An arginine on a strand of MazF, a toxin from Yersiniaceae, stood out in this binding site because the nanobody's CDR3 loop curled around it, offering it backbone hydrogen bonds. Every structure and outcome described here was computed, and none came from a binding experiment.

Target sequence: MIEYVPDAGDVVWLRTANGHQVVLVISAQAYNRRVGRMLCCPVTVDLKGYPFEVPLGGDPASAALADQLTSLDWRPRDAQLRGRAEPPALNAVRKLAHVLIG

Starting nanobody sequence: QVQLQESGGGLVQAGGSLRLSCAVSGSTSNVLAYDWYRQAPGKQRELVASLGRTGHTNYADSVKGRFTITRDNAKNTVYLQMNSLKPEDTAVYYCHAVAENLRSLVLEYHYWGQGTQVTVSS

Predicted structure:
Amino acid sequence: MIEYVPDAGDVVWLRTANGHQVVLVISAQAYNRRVGRMLCCPVTVDLKGYPFEVPLGGDPASAALADQLTSLDWRPRDAQLRGRAEPPALNAVRKLAHVLIG
Amino acid sequence: QVQLQESGGGLVQAGGSLRLSCAVSGSTSNVLAYDWYRQAPGKQRELVASLGRTGHTNYADSVKGRFTITRDNAKNTVYLQMNSLKPEDTAVYYCHAVAENLRSLVLEYHYWGQGTQVTVSS
């Protein structure tokens, strides 16, 4: 019926060749829809206190890895919404990415 | 909380066809995808086909165009139609489901059937 299109701030499950991954979407929905890709960073529960870990909460606690930005084709990966990051967390990821890029 | 039972395996000649069934029971509302995996002797288990709750399908390159995953919601059954079978398709085939963990954005539950043997003779 209505196709899900990832939007900035979404936490999204993606199918990979032999498993899955979960990512925080950074790029805007309009771009994601038009191009069929999205800029995103991984979400993990393997937290090491690394400066680029941005907490997203959950049990166990999770964080986005702001320094591991990538662009992915989301349609062939069967993107499915798992949740949404709070605006302060998305903004923190954006700020850290800007520091790294200049 | 999801139970999976495969059936339909057996011996078939190369070039033949076989349909595997996976009977699904239990609580399925949080299932993200149903998959078929296979494992040949001495090899690692590999993903063969995936059917997402969105209806999206994904296939290993080695089976594209020959295998089709489907689901019959009325029967709570997932199927793998295997056509143009080759000796290389000989393996134990496993039904698998992956489901959301409501406490975690990252972790998920995995459920496996017991497997059904498919043997393709030359």

Residues are numbered sequentially along each chain, not by an antibody scheme. The arginine was the target's Arg82. Nearby, the binder's CDR1 met Trp13 and Arg15, while CDR2 lay along Arg75 to Gln80. In each round a script altered the parent sequence, meaning the best design so far.

Round 1 combined Asn58Gln and Leu107Phe and was predicted to impair binding. In CDR2, Asn58 had hydrogen-bonded to the backbone of the target's Pro76, which the longer glutamine only grazed. In CDR3, phenylalanine kept the leucine's contact with the target's Pro60 but lost Val45 and a backbone bond to Arg82. Either larger side chain may have fitted poorly, and neither was kept.

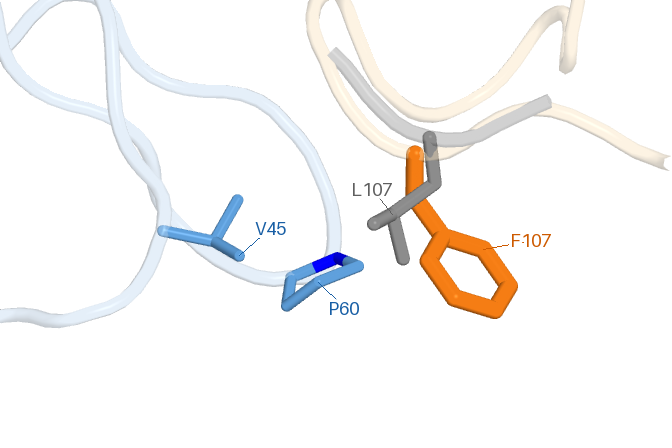
Leu107Phe beside the target's Val45 and Pro60, with the old side chain gray, the new one orange and target residues blue. The close-ups each come from a single predicted structure, whose polar contacts are dashed; only those that persist from model to model count as bonds in the text.

In round 2, His56Val with Glu108Val was computed to be favorable. His56 in CDR2 had bonded to the backbone of the target's Arg75 and rested against Pro76 and Asp78; valine retained only Asp78. Glu108 in CDR3 had hydrogen-bonded to the target's Trp13 and His20, whereas valine simply leaned on His20. Polar groups must shed water to bind, so those bonds may not have repaid their cost. The credit could not be divided, and both valines entered the parent sequence.

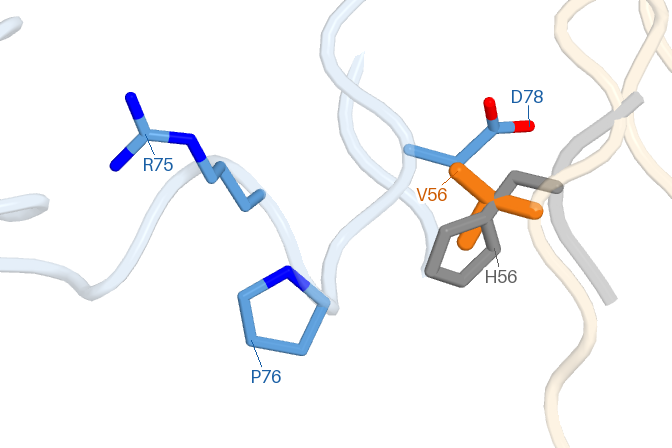
His56Val with the target's Arg75, Pro76 and Asp78.

Asn101Leu, in round 3, was predicted to be neutral. This CDR3 position lost its backbone bond to the target's Arg82, while the binder's Val56 and Leu105 gained contacts with the target's Pro76 and Leu56, respectively. The changes may have offset each other, and asparagine stayed.

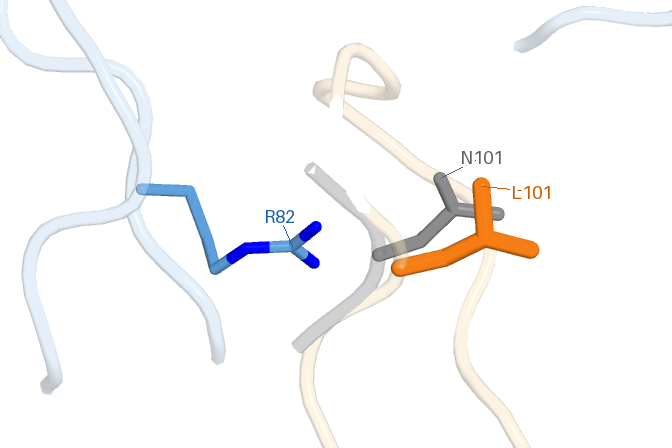
Asn101Leu near the target's Arg82.

Round 4 paired Leu32Asn with Leu105Ser and was predicted to be severely damaging. Leu32 in CDR1 had lain against the target's Trp13 and Gln80, and Leu105 in CDR3 against Val11 and Arg82. The variant could not be placed reliably on the target. Smaller polar side chains probably gave up valuable nonpolar burial at one or both positions, and the pair was discarded.

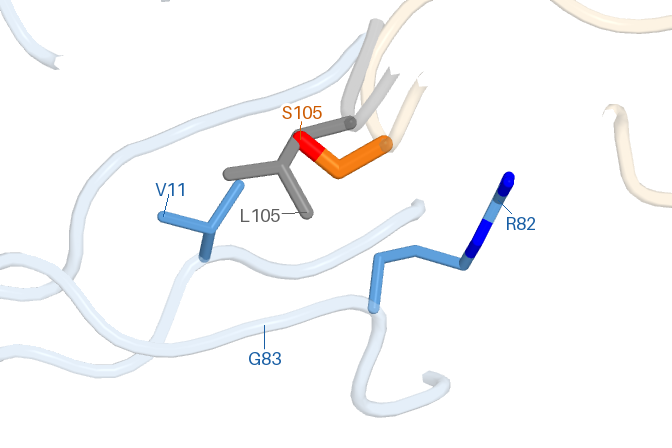
Leu105Ser with the target's Val11, Arg82 and Gly83.

For Arg103Gln in round 5, the prediction was neutral. This CDR3 arginine had formed a salt bridge with the target's Asp59, as well as a hydrogen bond between their backbones. Glutamine preserved only the backbone bond, suggesting that the charge pair added little. The parent sequence stood.

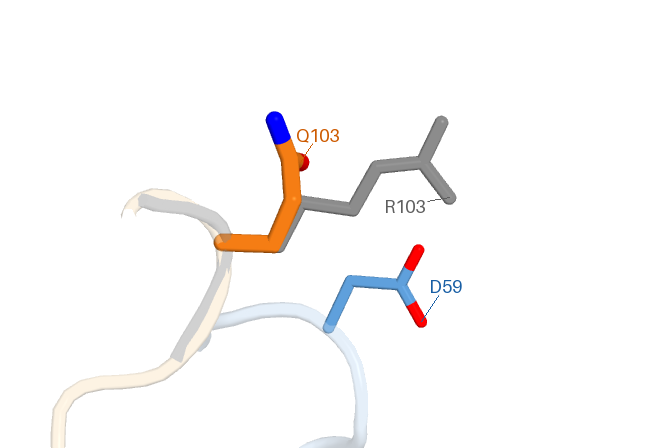
Arg103Gln beside the target's Asp59.

Gly52Ser was computed to be strongly unfavorable in round 6 and was dropped. The CDR2 glycine had sat at the edge of contact with the target's Asp78 and Gln80. Serine gained a hydrogen bond to Asp78, but the binder's Leu32 lost its side-chain contact with Gln80, and Asn58 its bond to Pro76. A new bond can apparently cost more than it brings if it displaces its neighbours.

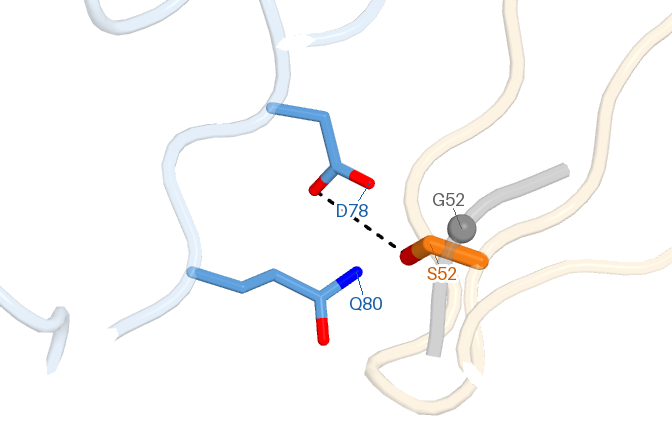
Gly52Ser with the target's Asp78 and Gln80.

Round 7 tried Gly52Pro, which was predicted to be highly deleterious. Proline pressed against the target's Asp78, the same Leu32 and Asn58 contacts disappeared, and the binder's Val56 came away from Asp78. Similar losses with such different residues suggested that the loop needed glycine's small size or backbone freedom, and glycine remained.

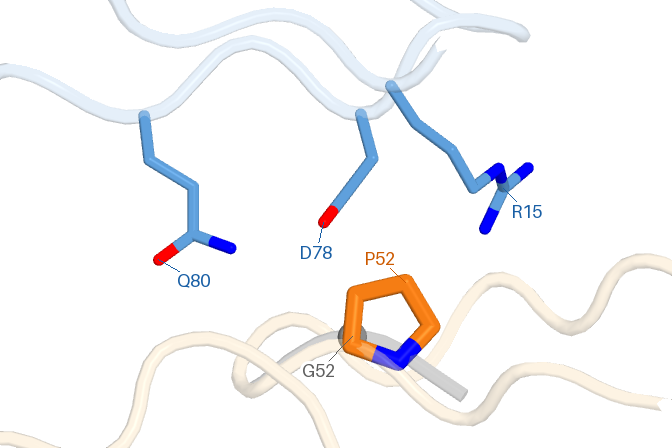
Gly52Pro among the target's Arg15, Asp78 and Gln80.

Leu105Gln and Val106Asn, together in round 8, were predicted to impair binding severely. These CDR3 neighbours had covered a largely nonpolar surface of the target, Leu105 at Val11 and Arg82, and Val106 along Val43, Thr44 and Val45. No dependable binding arrangement emerged with the amides, which were rejected. They probably suited that surface poorly, though their separate effects were unknown.

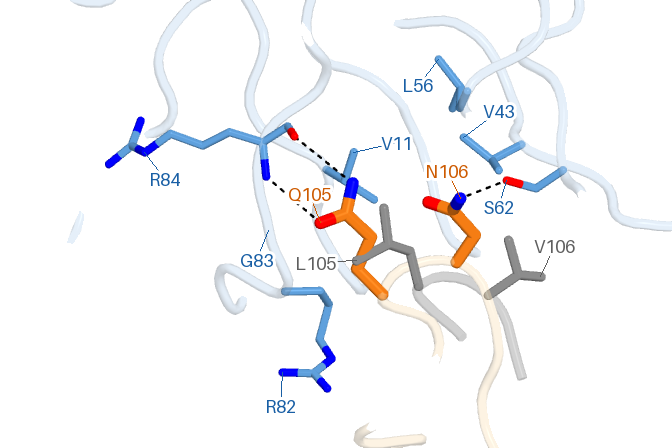
Leu105Gln and Val106Asn amid target residues including Val11, Val43, Leu56 and Arg82.

In round 9, Arg103Tyr was predicted to be tolerated, with no real gain, so it was not adopted. Like glutamine, tyrosine gave up the salt bridge to the target's Asp59 and kept the backbone bond. The main chain seemed to matter more here than the side chain.

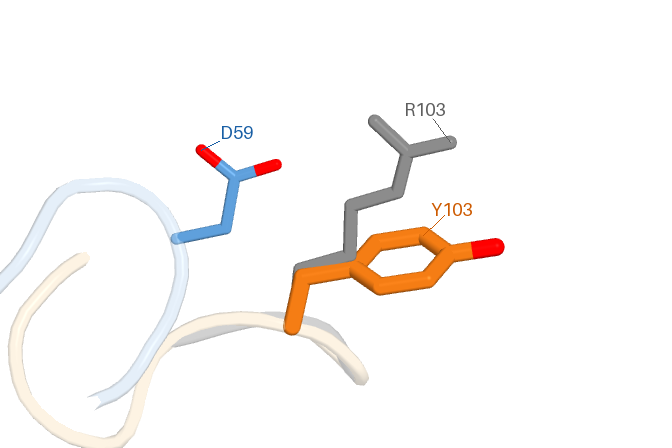
Arg103Tyr next to the target's Asp59.

Ser50Ala in round 10 was computed to make little difference. The serine, at the start of CDR2, had rested against the target's Arg15, which alanine scarcely reached. Elsewhere, the backbone of the binder's Val106 gained a bond to His20. The hydroxyl appeared dispensable, but serine stayed in the parent sequence.

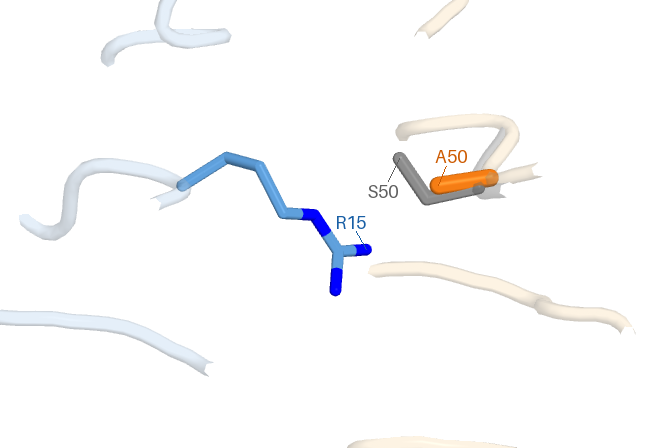
Ser50Ala near the target's Arg15.

Round 11 brought Val106Tyr, predicted to be neutral and not carried forward. The ring kept the valine's contacts with the target's Val43, Thr44 and Val45 and reached Val22 too. However, the binder's Arg103 lost its backbone bond to Asp59, and Val108 left His20. There seemed to be room for an aromatic side chain, at the price of shifting the loop.

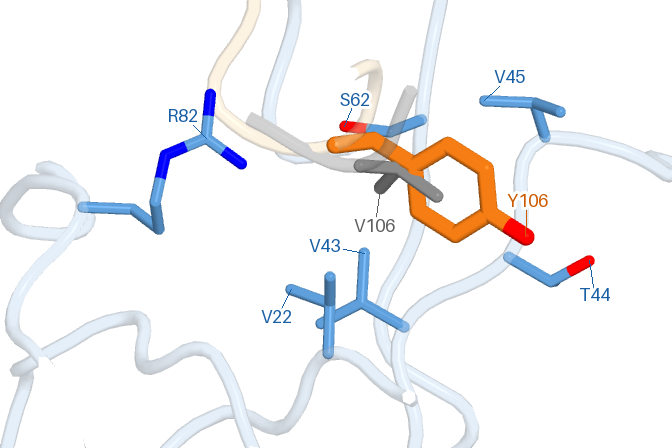
Val106Tyr with target residues including Val22, Val43, Thr44 and Val45.

Ser50Arg, the substitution in round 12, was predicted to be very damaging. Like serine, arginine touched the target's Arg15, but it brought a positive charge close to another. Repulsion, perhaps with crowding, would explain why it was rejected where alanine had been tolerated.

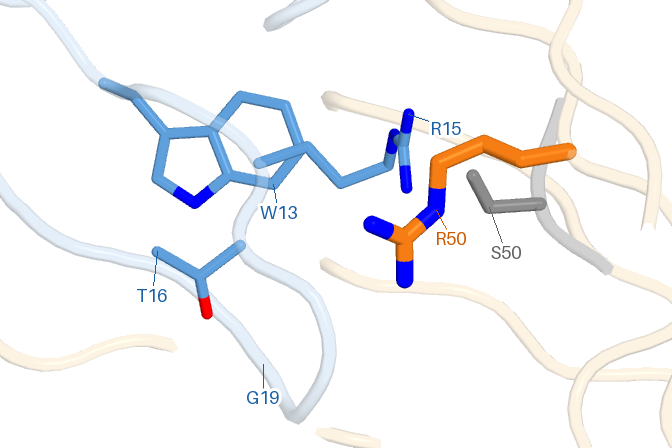
Ser50Arg among the target's Trp13, Arg15, Thr16 and Gly19.

With Ser50Thr in round 13, predicted binding was essentially unchanged, and the parent sequence stood. Threonine lay against the target's Arg15 much as serine had. Taken together, the variants suggested that this position accepted small, uncharged side chains, with or without a hydroxyl.

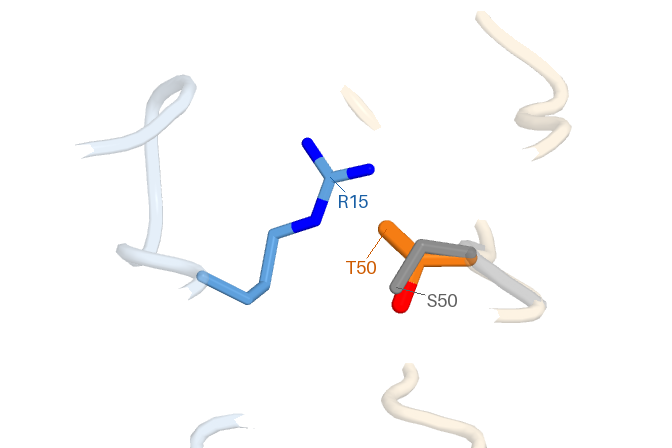
Ser50Thr beside the target's Arg15.

Round 14 joined Leu32Ile to Asp35Pro and was computed to be strongly unfavorable. In CDR1, isoleucine still met the target's Trp13 and kept the backbone bond to Gln80, but lost the side-chain contact there. Proline removed Asp35's salt bridge with the target's Arg15 and may have distorted the binder's strand. The binder's Asn101 and Leu105 also lost their backbone bonds to Arg82. Neither substitution could be blamed alone, and both were dropped.

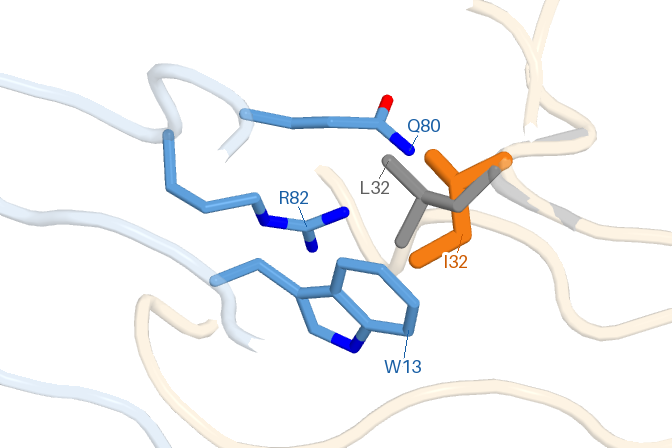
Leu32Ile with the target's Trp13, Gln80 and Arg82.

In round 15, Arg53Leu was predicted to be deleterious. The CDR2 arginine had hydrogen-bonded to the target's Gln80, whereas leucine, which has no polar side-chain group, made only marginal contact. Losing that bond was the likely cause, and arginine was retained.

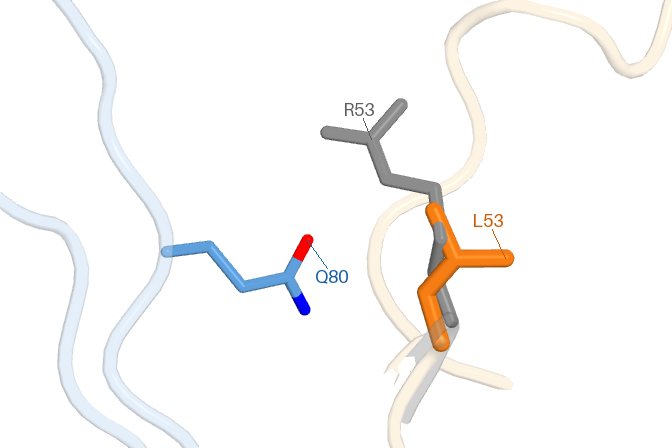
Arg53Leu near the target's Gln80.

Glu100Ser with Ser104Leu, in round 16, was predicted to impair binding greatly. In CDR3, Glu100 had lain just within reach of the target's Leu81 and Arg82, and Ser104 had offered Arg82 a backbone bond. The modelled placement became too uncertain to read contacts from, and the pair was set aside. Removing a negative charge near the arginine, or crowding the loop with leucine, might have been responsible.

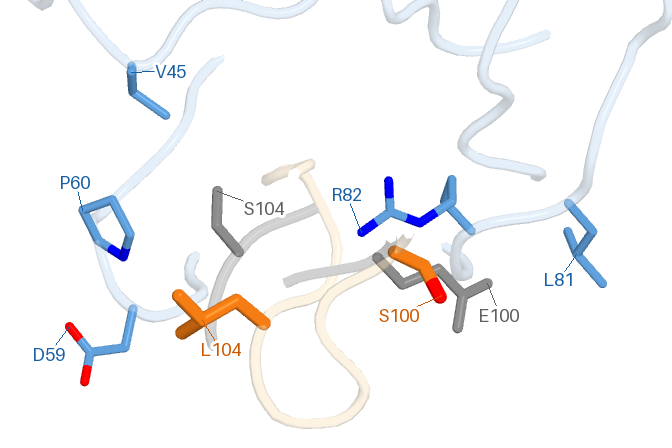
Glu100Ser and Ser104Leu with target residues including Asp59, Pro60, Leu81 and Arg82.

Val98Pro was predicted to be beneficial in round 17. At the base of CDR3, valine and proline alike only brushed the target's Trp13 and Arg15, so their own contacts did not explain the result. Proline restricts the backbone and may have steadied the loop or adjusted the binder's seating: framework Leu47 now met the target's Arg15, and Val56 reached Pro76. This became the parent sequence.

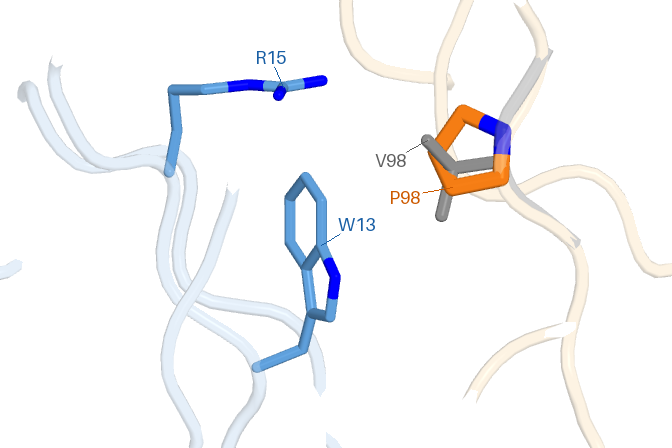
Val98Pro near the target's Trp13 and Arg15.

Round 18 combined Arg53His and Thr54Val, which were computed to be unfavorable and were not kept. In CDR2, histidine lost the arginine's bond to the target's Gln80. Valine, shaped like threonine but without its hydroxyl, lost the bond to Asp78 and the contact with Gln80. As in round 15, this polar patch seemed to need well-placed hydrogen-bonding partners, although the two effects could not be separated.

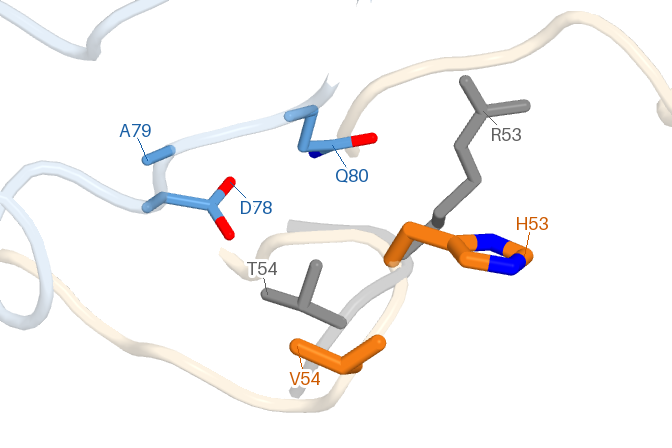
Arg53His and Thr54Val with the target's Asp78, Ala79 and Gln80.

The best design overall came from round 17 and carried His56Val, Val98Pro and Glu108Val. It was predicted to bind far better than the starting nanobody, with a confidently modelled interface in which the binder's Glu100 also formed a salt bridge with the target's Arg82.

Final nanobody sequence: QVQLQESGGGLVQAGGSLRLSCAVSGSTSNVLAYDWYRQAPGKQRELVASLGRTGVTNYADSVKGRFTITRDNAKNTVYLQMNSLKPEDTAVYYCHAPAENLRSLVLVYHYWGQGTQVTVSS

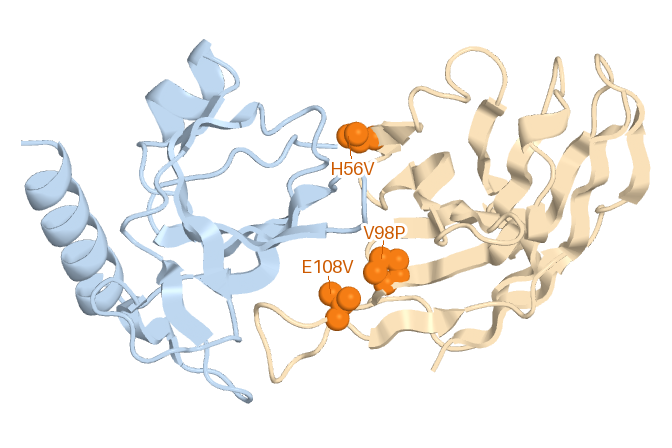
The whole final complex, with the target pale blue, the binder pale orange and side chains that differ from the start as orange spheres.

For this target, the predictions favored a CDR3 that presented its backbone to Arg82, with proline at the binder's position 98 and, less certainly, Glu100 and Ser104 left intact. They favored nonpolar side chains over the target's Trp13, Val11 and Val43 to Val45, supplied by Leu32 and Leu105 to Leu107, along with valines at 56 and 108, though most of that evidence came from paired substitutions. The target's Asp78 and Gln80 were best met by the hydrogen bonds of Thr54 and Arg53, with glycine at 52. Its Arg15 was best served by keeping Asp35 and a small, uncharged residue at 50. The binder's positions 101 and 103 accepted the replacements tried, and 106 accepted tyrosine. The changes to avoid were a side chain at 52, a positive charge facing Arg15, loss of the bond from 53 to Gln80, and probably polar replacements over the nonpolar patches.